# Substitutions in a nanobody against an MmcQ/YjbR family protein

The starting design is a 116-residue nanobody modelled against a largely helical surface of an MmcQ/YjbR family DNA-binding protein from Micrococcales.

Target: MAAFDDVRAIALALPETEEREGGWRMRPSWRVVGGAMFAWSRPVTGKDLAWMRERGEDPGDPVLGIRVAGDEAKRELLAAFPRVAFTIPHFDGYASVLLRLPLVDPGLLRELVIDSWLLQARRRTARAWLAEHGLAEE

Starting nanobody: EVQLQASGGGLVQAGGSLRLSCAASRSIAGFLTLGWYRQAPGKQRELVASIRILGYTIYPDSVKGRFAISRDNAENTVYLQMNSLKPEDTAVYYCNTLGVWPGDFWGQGTQVTVSS

Predicted complex (target, then binder):
């Protein structure tokens, strides 16, 4: 079962990243230093929770938010992993999905967190990281 | 802009195998997501296989265990190995890319027909 410690290990191995705690509900998040979040704790509460329960669904706990490349990538992920990946009305029109973290297998977790980081990282940093890992030329 | 060319389709008997190829007009190194979709007459296009930048593969249950996607960055080619084919696999198969790197691009399809 995946946990926030697994997300932390993946995220903090990436260059120019930081973890933040605090804010409302004392939730961890990971972001590019000086930039945007690419992974974050995102519990489902209030109207969104009621919306899900009306449809016979439960968000589970913990819930992880990640970014995706766009609408098609979002649809692909939701269709491929309907028990793991989900969305809520507050995410309509946003290129992000929610994950029932305990249900995410380790390989998928690593892929999704790194994909989200690649979307947010500075181009130079992302290209250098990809080249270092044999995935692209610098 | 990326051009994608799918090939390798054809007529095969149930239980047989085919290997589809998708050649890209430029290097596929660094592409976030490469995939295969299919569309049968009167049906919506559906995902068949996806391979992500770190090598994670995604399959719907209908093909899991029978189909395998792979990528060859040196040849700028994505493959779909299809085994234990069923008449229900009959469709036009398309390859694509998704994501900011390089963007969303679709190839022309190749027909796969599985006879009983």
């Amino acid at each position: 079962m995946a946990a926030f410690d697994d997300v932390r290990a993946i995220a903090l191995a990436l260059p120019e990243t930081e973890e933040r705690e605090g804010g409302w509900r004392m939730r961890p998040s990971w972001r590019v230093v000086g930039g945007a979040m690419f992974a974050w704790s995102r519990p489902v509460t209030g109207k969104d929770l009621a919306w899900m329960r009306e449809r016979g669904e439960d968000p589970g706990d913990p819930v992880l938010g990640i970014r995706v490349a766009g609408d098609e990538a979002k649809r692909e992920l939701l269709a491929a992993f309907p028990r793991v990946a989900f969305t809520i009305p507050h995410f309509d029109g946003y290129a992000s999905v929610l994950l029932r973290l305990p249900l995410v297998d380790p390989g998928l977790l690593r892929e999704l967190v790194i994909d989200s980081w690649l979307l947010q990282a500075r181009r130079r940093t992302a290209r250098a990281w990809l080249a270092e890992h044999g995935l692209a030329e610098e | 802009e990326v051009q994608l060319q799918a090939s390798g389709g054809g007529l095969v008997q149930a239980g047989g195998s085919l290997r589809l190829s998708c050649a890209a007009s430029r290097s596929i190194a660094g592409f976030l997501t490469l995939g295969w979709y299919r569309q049968a007459p009167g049906k919506q296009r559906e995902l068949v296989a996806s391979i992500r930048i770190l090598g994670y593969t995604i399959y719907p249950d209908s093909v899991k265990g029978r189909f395998a996607i792979s990528r060859d960055n040196a040849e700028n080619t994505v493959y779909l190995q299809m085994n234990s084919l069923k008449p229900e696999d009959t469709a036009v198969y398309y390859c694509n890319t998704l994501g900011v790197w390089p963007g969303d691009f679709w190839g022309q399809g190749t027909q796969v027909t599985v006879s009983s």

Numbering is sequential along each chain, with no antibody scheme, and residues belong to the nanobody unless marked as the target's.

In CDR2, R52 forms salt bridges with target E76 and D115, while L54 and Y56 lie against the helix carrying target E111. CDR1 makes a backbone hydrogen bond from G30 to target L135. In CDR3, L98 meets target E72, and W101 rests on target A126, R127 and L130.

All structures and binding effects here are computed estimates that await experimental testing. Each candidate is compared with its parent, the best design so far.

## A29V and D104N

Together, A29V and D104N have an essentially neutral predicted effect. In CDR1, valine turns a glancing contact into packing against target L135, A136 and E137. In CDR3, residue 104 stays peripheral, grazing target A69 instead of E72, which W106 now meets. The extra contact brings no evident benefit, and the parent stays.

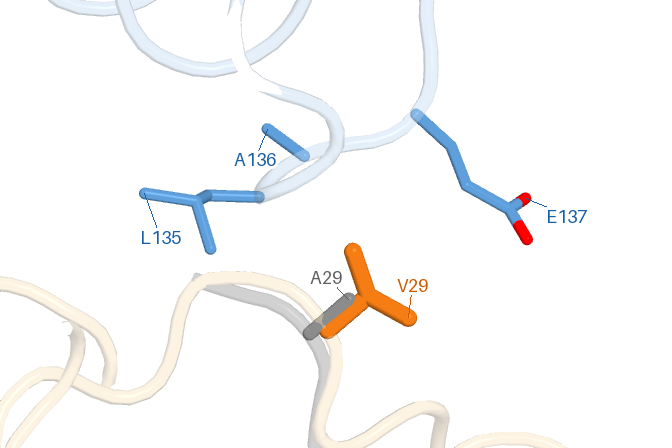
A29V beside target L135, A136 and E137, with the old side chain gray, the new one orange and target residues blue. Here and below, any dashes link polar atoms that lie close in one sampled model; some don't hold up in repeat predictions, and the text doesn't count them.

## L54W

The predicted effect of L54W is strongly negative. The CDR2 leucine fits against target R110, E111 and I114, and its backbone hydrogen-bonds to that glutamate. With tryptophan, the nanobody cannot be placed reliably, possibly because the ring is too bulky for this spot.

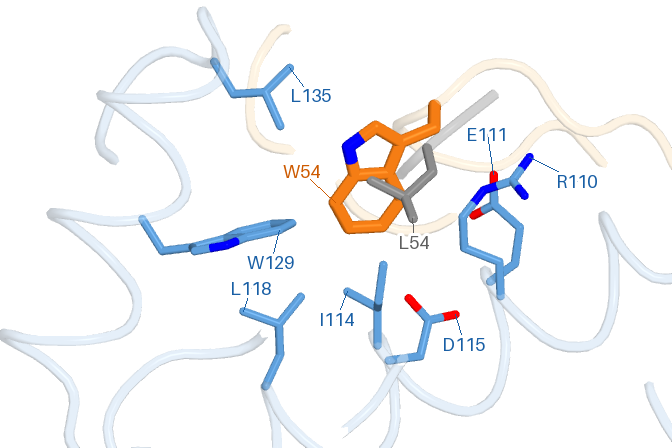
L54W with target R110, E111, I114 and W129.

## Y56Q

Y56Q, in CDR2, has a strongly negative predicted effect. Tyrosine covers target G107, L108 and E111, whereas glutamine no longer reaches the glycine, although its backbone hydrogen-bonds to target E111. L54 also loses target R110, and W101 loses target L130. A flat ring probably suits the surface exposed by glycine better than a flexible amide does.

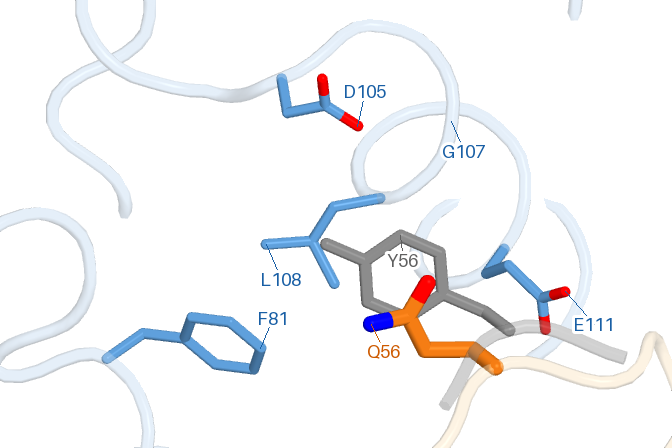
Y56Q beside target G107, L108 and E111.

## L54G

For L54G, the prediction is strongly negative. Glycine removes the side chain that lay against target R110, E111 and I114, and no dependable binding arrangement emerges. Since tryptophan also fares poorly, the position appears to prefer a medium-sized hydrophobic residue.

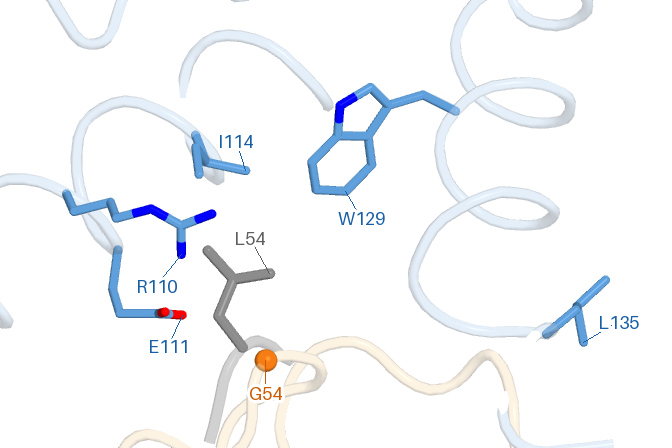
L54G near target R110, E111 and I114.

## Y56S

Y56S gives a negative predicted effect. Serine hydrogen-bonds to target E111 but gives up the ring's packing, including that on target G107 and L108. Framework R45 gains a salt bridge with target E72, while G30 loses its backbone bond to target L135. The new polar contacts apparently cannot make up the difference.

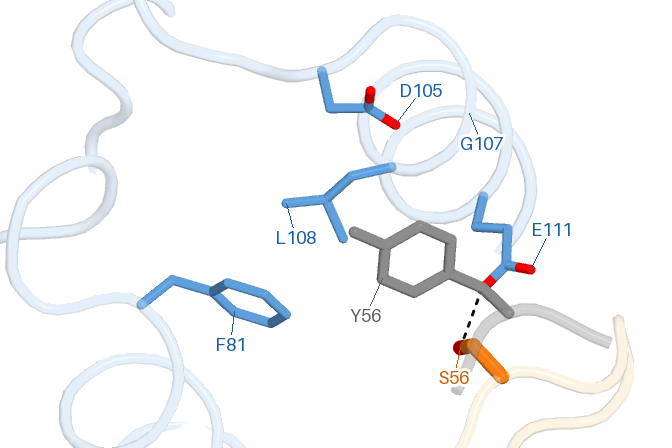
Y56S with target G107, L108 and E111.

## R52H

The substitution R52H is strongly negative in prediction. Arginine bridges target E76 and D115 and leans on target E111, but the histidine candidate has no trustworthy placement. A shorter, rigid, mostly uncharged polar ring may fit poorly among these acidic residues.

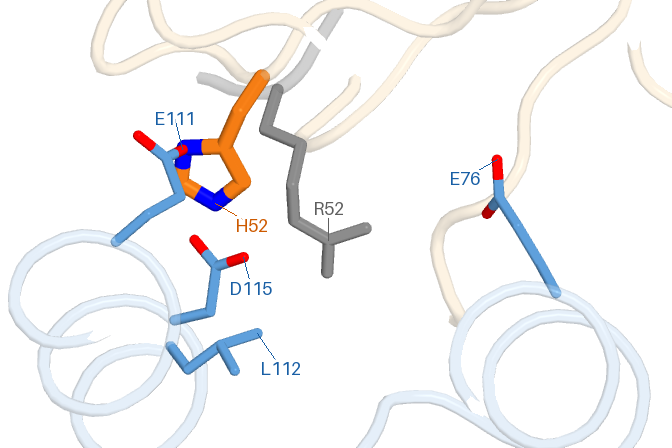
R52H, laid onto the parent's pose, near target E76, E111, L112 and D115.

## G30R

With G30R, the predicted effect is negative. The CDR1 backbone bond to target L135 disappears, and the new arginine lies against target R127, bringing like charges together. Either the repulsion or the loss of glycine's backbone freedom could be responsible.

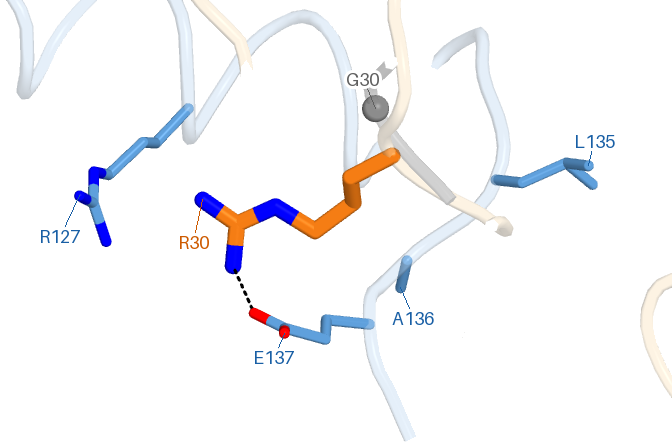
G30R beside target R127 and L135.

## Y56W

A strongly negative predicted effect follows from Y56W. Tryptophan retains contact with target G107, L108 and E111 and extends to target D105, but the nanobody shifts on the target. The larger ring may fit only by displacing its surroundings, so aromatic character alone seems insufficient.

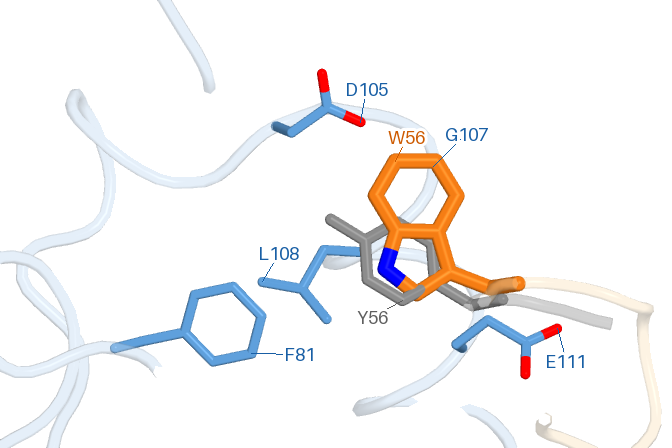
Y56W with target D105, G107, L108 and E111.

## R52L

The predicted effect of R52L is positive, and this candidate becomes the parent. Leucine keeps the contact with target E111 while giving up the salt bridges to target E76 and D115. Elsewhere, L32 gains target L119 and Y56 gains target F81.

Burying a charge costs hydration, which salt bridges do not always repay. A compact aliphatic side chain may avoid that cost and let neighboring residues settle in a way that histidine's polar ring does not.

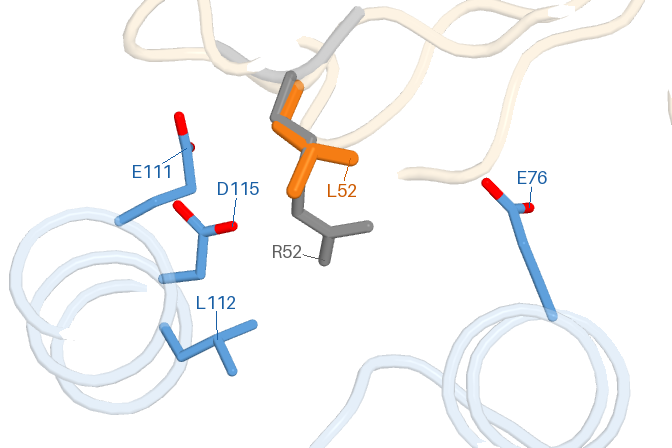
R52L among target E76, E111, L112 and D115.

## Y56K

Y56K is predicted to have a strongly negative effect. In the new parent, tyrosine contacts target F81, G107, L108 and E111 and hydrogen-bonds to target D105. Lysine leaves the binding position uncertain despite the acidic neighbors. Together with the glutamine, serine and tryptophan results, this suggests that tyrosine's particular shape matters.

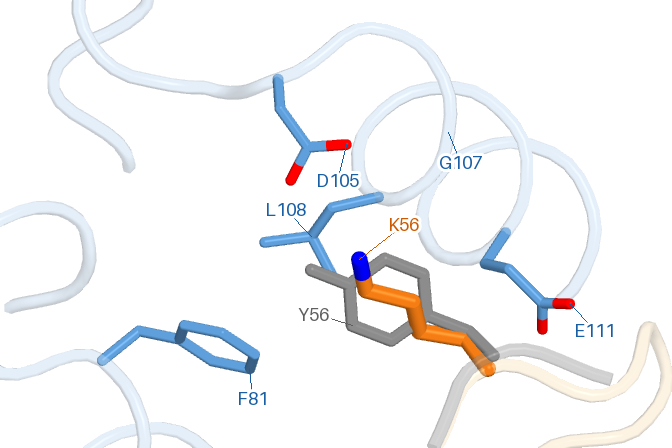
Y56K near target F81, D105, L108 and E111.

## I53S and L98Y

Combining I53S with L98Y has a strongly negative predicted effect. In CDR2, serine keeps the backbone bond to target E111 but loses isoleucine's hydrophobic contact with target L118 and L130. In CDR3, tyrosine reaches beyond target E72 to target A73 and E76, hydrogen-bonding to the latter as L47 loses contact with it. Either substitution could account for the decline.

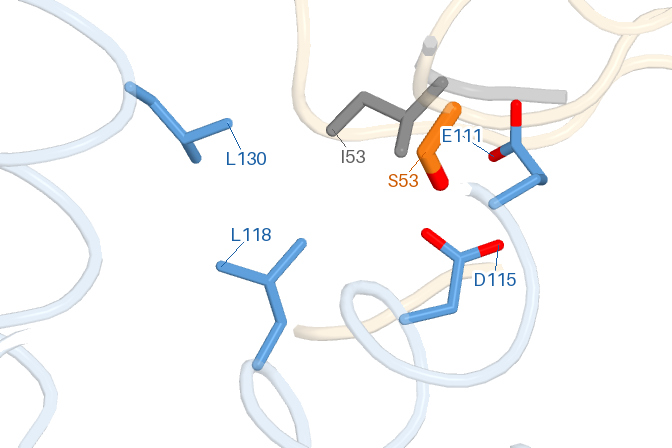
I53S with target E111, L118 and L130.

## I58L and V100R

For I58L with V100R, the predicted effect is positive, and both join R52L in the parent. In CDR2, isoleucine meets only target F81, whereas leucine also spreads over target E76, L77 and A80. In CDR3, valine merely brushes target L119, whereas arginine lies against it and hydrogen-bonds to the backbone of target L118, L119 and A121.

Carbonyls exposed at a helix end are good partners for arginine, which may offset the nearby positive charge of target R123. R26 also gains a salt bridge with target E137, and W101 a hydrogen bond to the backbone of target L118. Neither substitution is tested alone, so the gain belongs to the pair.

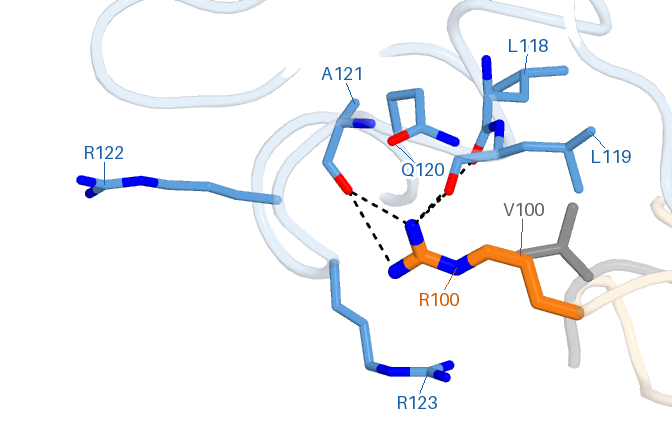
V100R beside target L118, L119, A121 and R123.

## D104R

D104R produces a strongly negative predicted effect. Aspartate has no persistent target contact, while arginine forms salt bridges with target E72 and E76. However, R26 and S27 lose target E137, and L32 loses target D115. The new attraction may come at the expense of CDR1's fit.

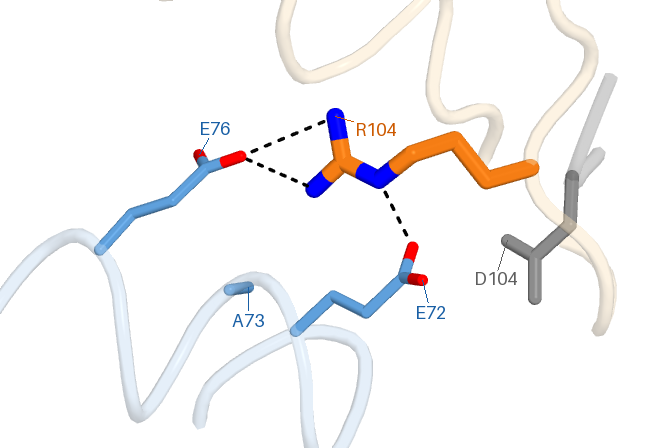
D104R near target E72, A73 and E76.

## W101F and P102A

The prediction for W101F with P102A is strongly negative. Tryptophan nestles among target L118, R123, A126, R127 and L130 and donates a hydrogen bond to the target backbone. Phenylalanine, smaller and lacking that donor, holds no lasting contact, and residue 102 has none before or after. Losing the tryptophan's contacts is a plausible cause, but the accompanying CDR3 substitution may also contribute.

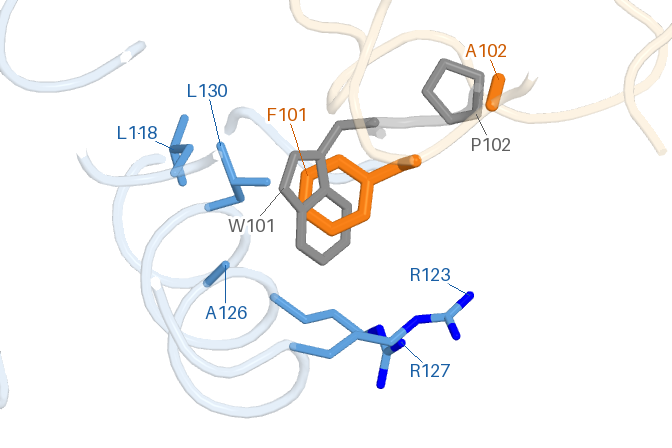
W101F and P102A with target L118, R123, A126, R127 and L130.

## P102A

Alone, P102A has a strongly negative predicted effect, so the preceding result cannot be assigned to W101F. Proline has no stable target contact, whereas alanine meets target E72 and the nanobody moves. I53 loses its packing against target L118, and R100 its hydrogen bond to that residue. Proline probably acts indirectly, by holding CDR3 in shape.

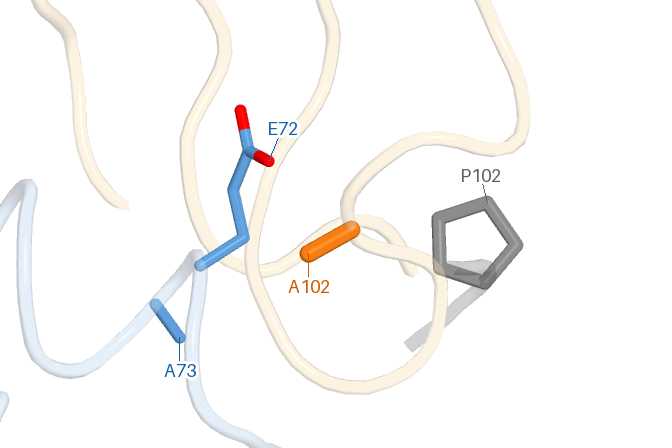
P102A near target E72 and A73, with the parent laid onto the new pose.

## I53L and P102A

Pairing I53L with P102A gives a strongly negative predicted effect. Residue 53 keeps its backbone bond to target E111 but trades target L118 for L135, and A102 only skims target E72. The nanobody again shifts, and CDR1 loses contacts at G30 and L32. I53L does not rescue P102A, and its own effect remains unresolved.

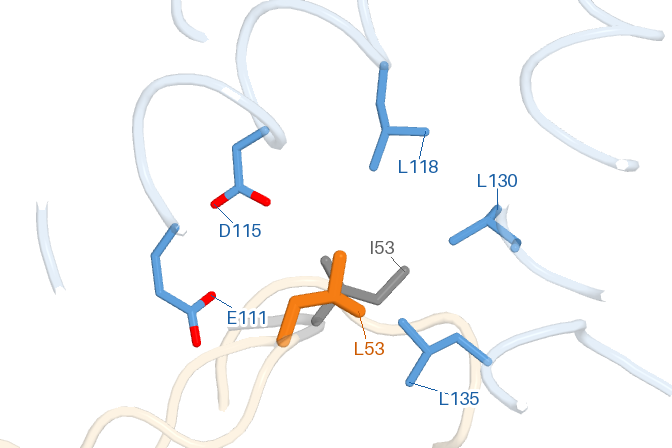
I53L beside target E111, L118 and L135.

## L98Y

On its own, L98Y is strongly negative in prediction. Tyrosine contacts target A73, where leucine met target E72, and both L47 and S50 lose their hold on target E76. The bulkier ring may crowd this patch. It could also have contributed to the decline alongside I53S, although that candidate had a different parent.

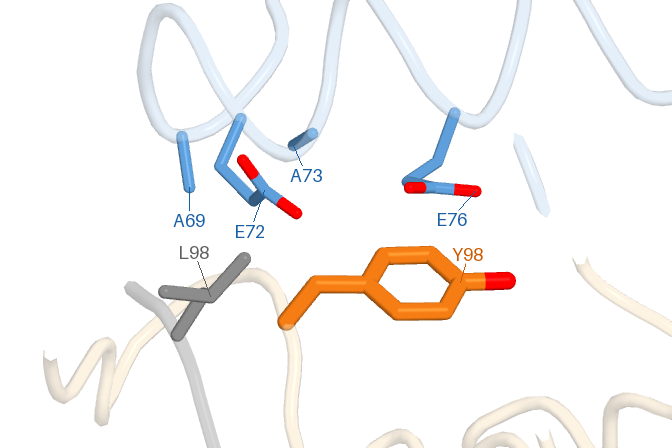
L98Y with target A69, E72, A73 and E76.

## The design with R52L, I58L and V100R

The best design overall carries R52L, I58L and V100R. Their combined predicted effect relative to the start is strongly positive, and the interface is modelled with confidence.

Final nanobody: EVQLQASGGGLVQAGGSLRLSCAASRSIAGFLTLGWYRQAPGKQRELVASILILGYTLYPDSVKGRFAISRDNAENTVYLQMNSLKPEDTAVYYCNTLGRWPGDFWGQGTQVTVSS

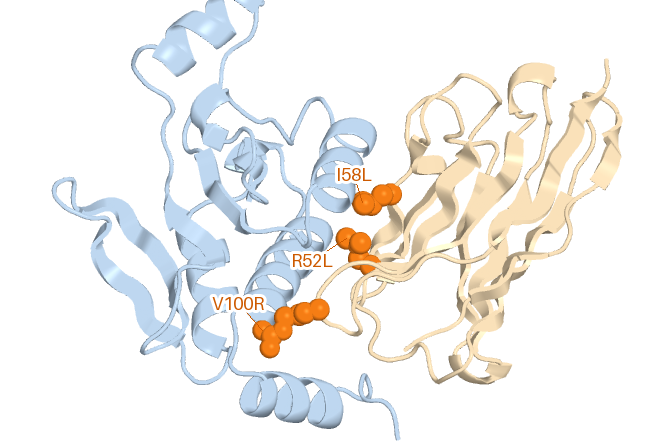
The final complex, with the target pale blue, the nanobody pale orange and the side chains at R52L, I58L and V100R as orange spheres.

For this target, the predictions favor a closely fitted, largely hydrophobic CDR2, even beside acidic residues. That means leucine at 52 and 54 and tyrosine at 56, with the loop's backbone hydrogen-bonded to target E111. I53 sits against target L118, though it is never varied alone. Leucine at 58, near target F81, and arginine at 100, at the target's helix end, are favored as a pair.

Around this core, the predictions support glycine at 30, leucine at 98 and proline at 102. W101 is worth retaining for its broad modelled contact. They disfavor larger rings at 54, 56 and 98, truncation at 54 or 56, glutamine or lysine at 56, histidine at 52, and arginine at 30 or 104. Preserving packing and backbone hydrogen bonds appears to matter more to predicted binding than adding salt bridges.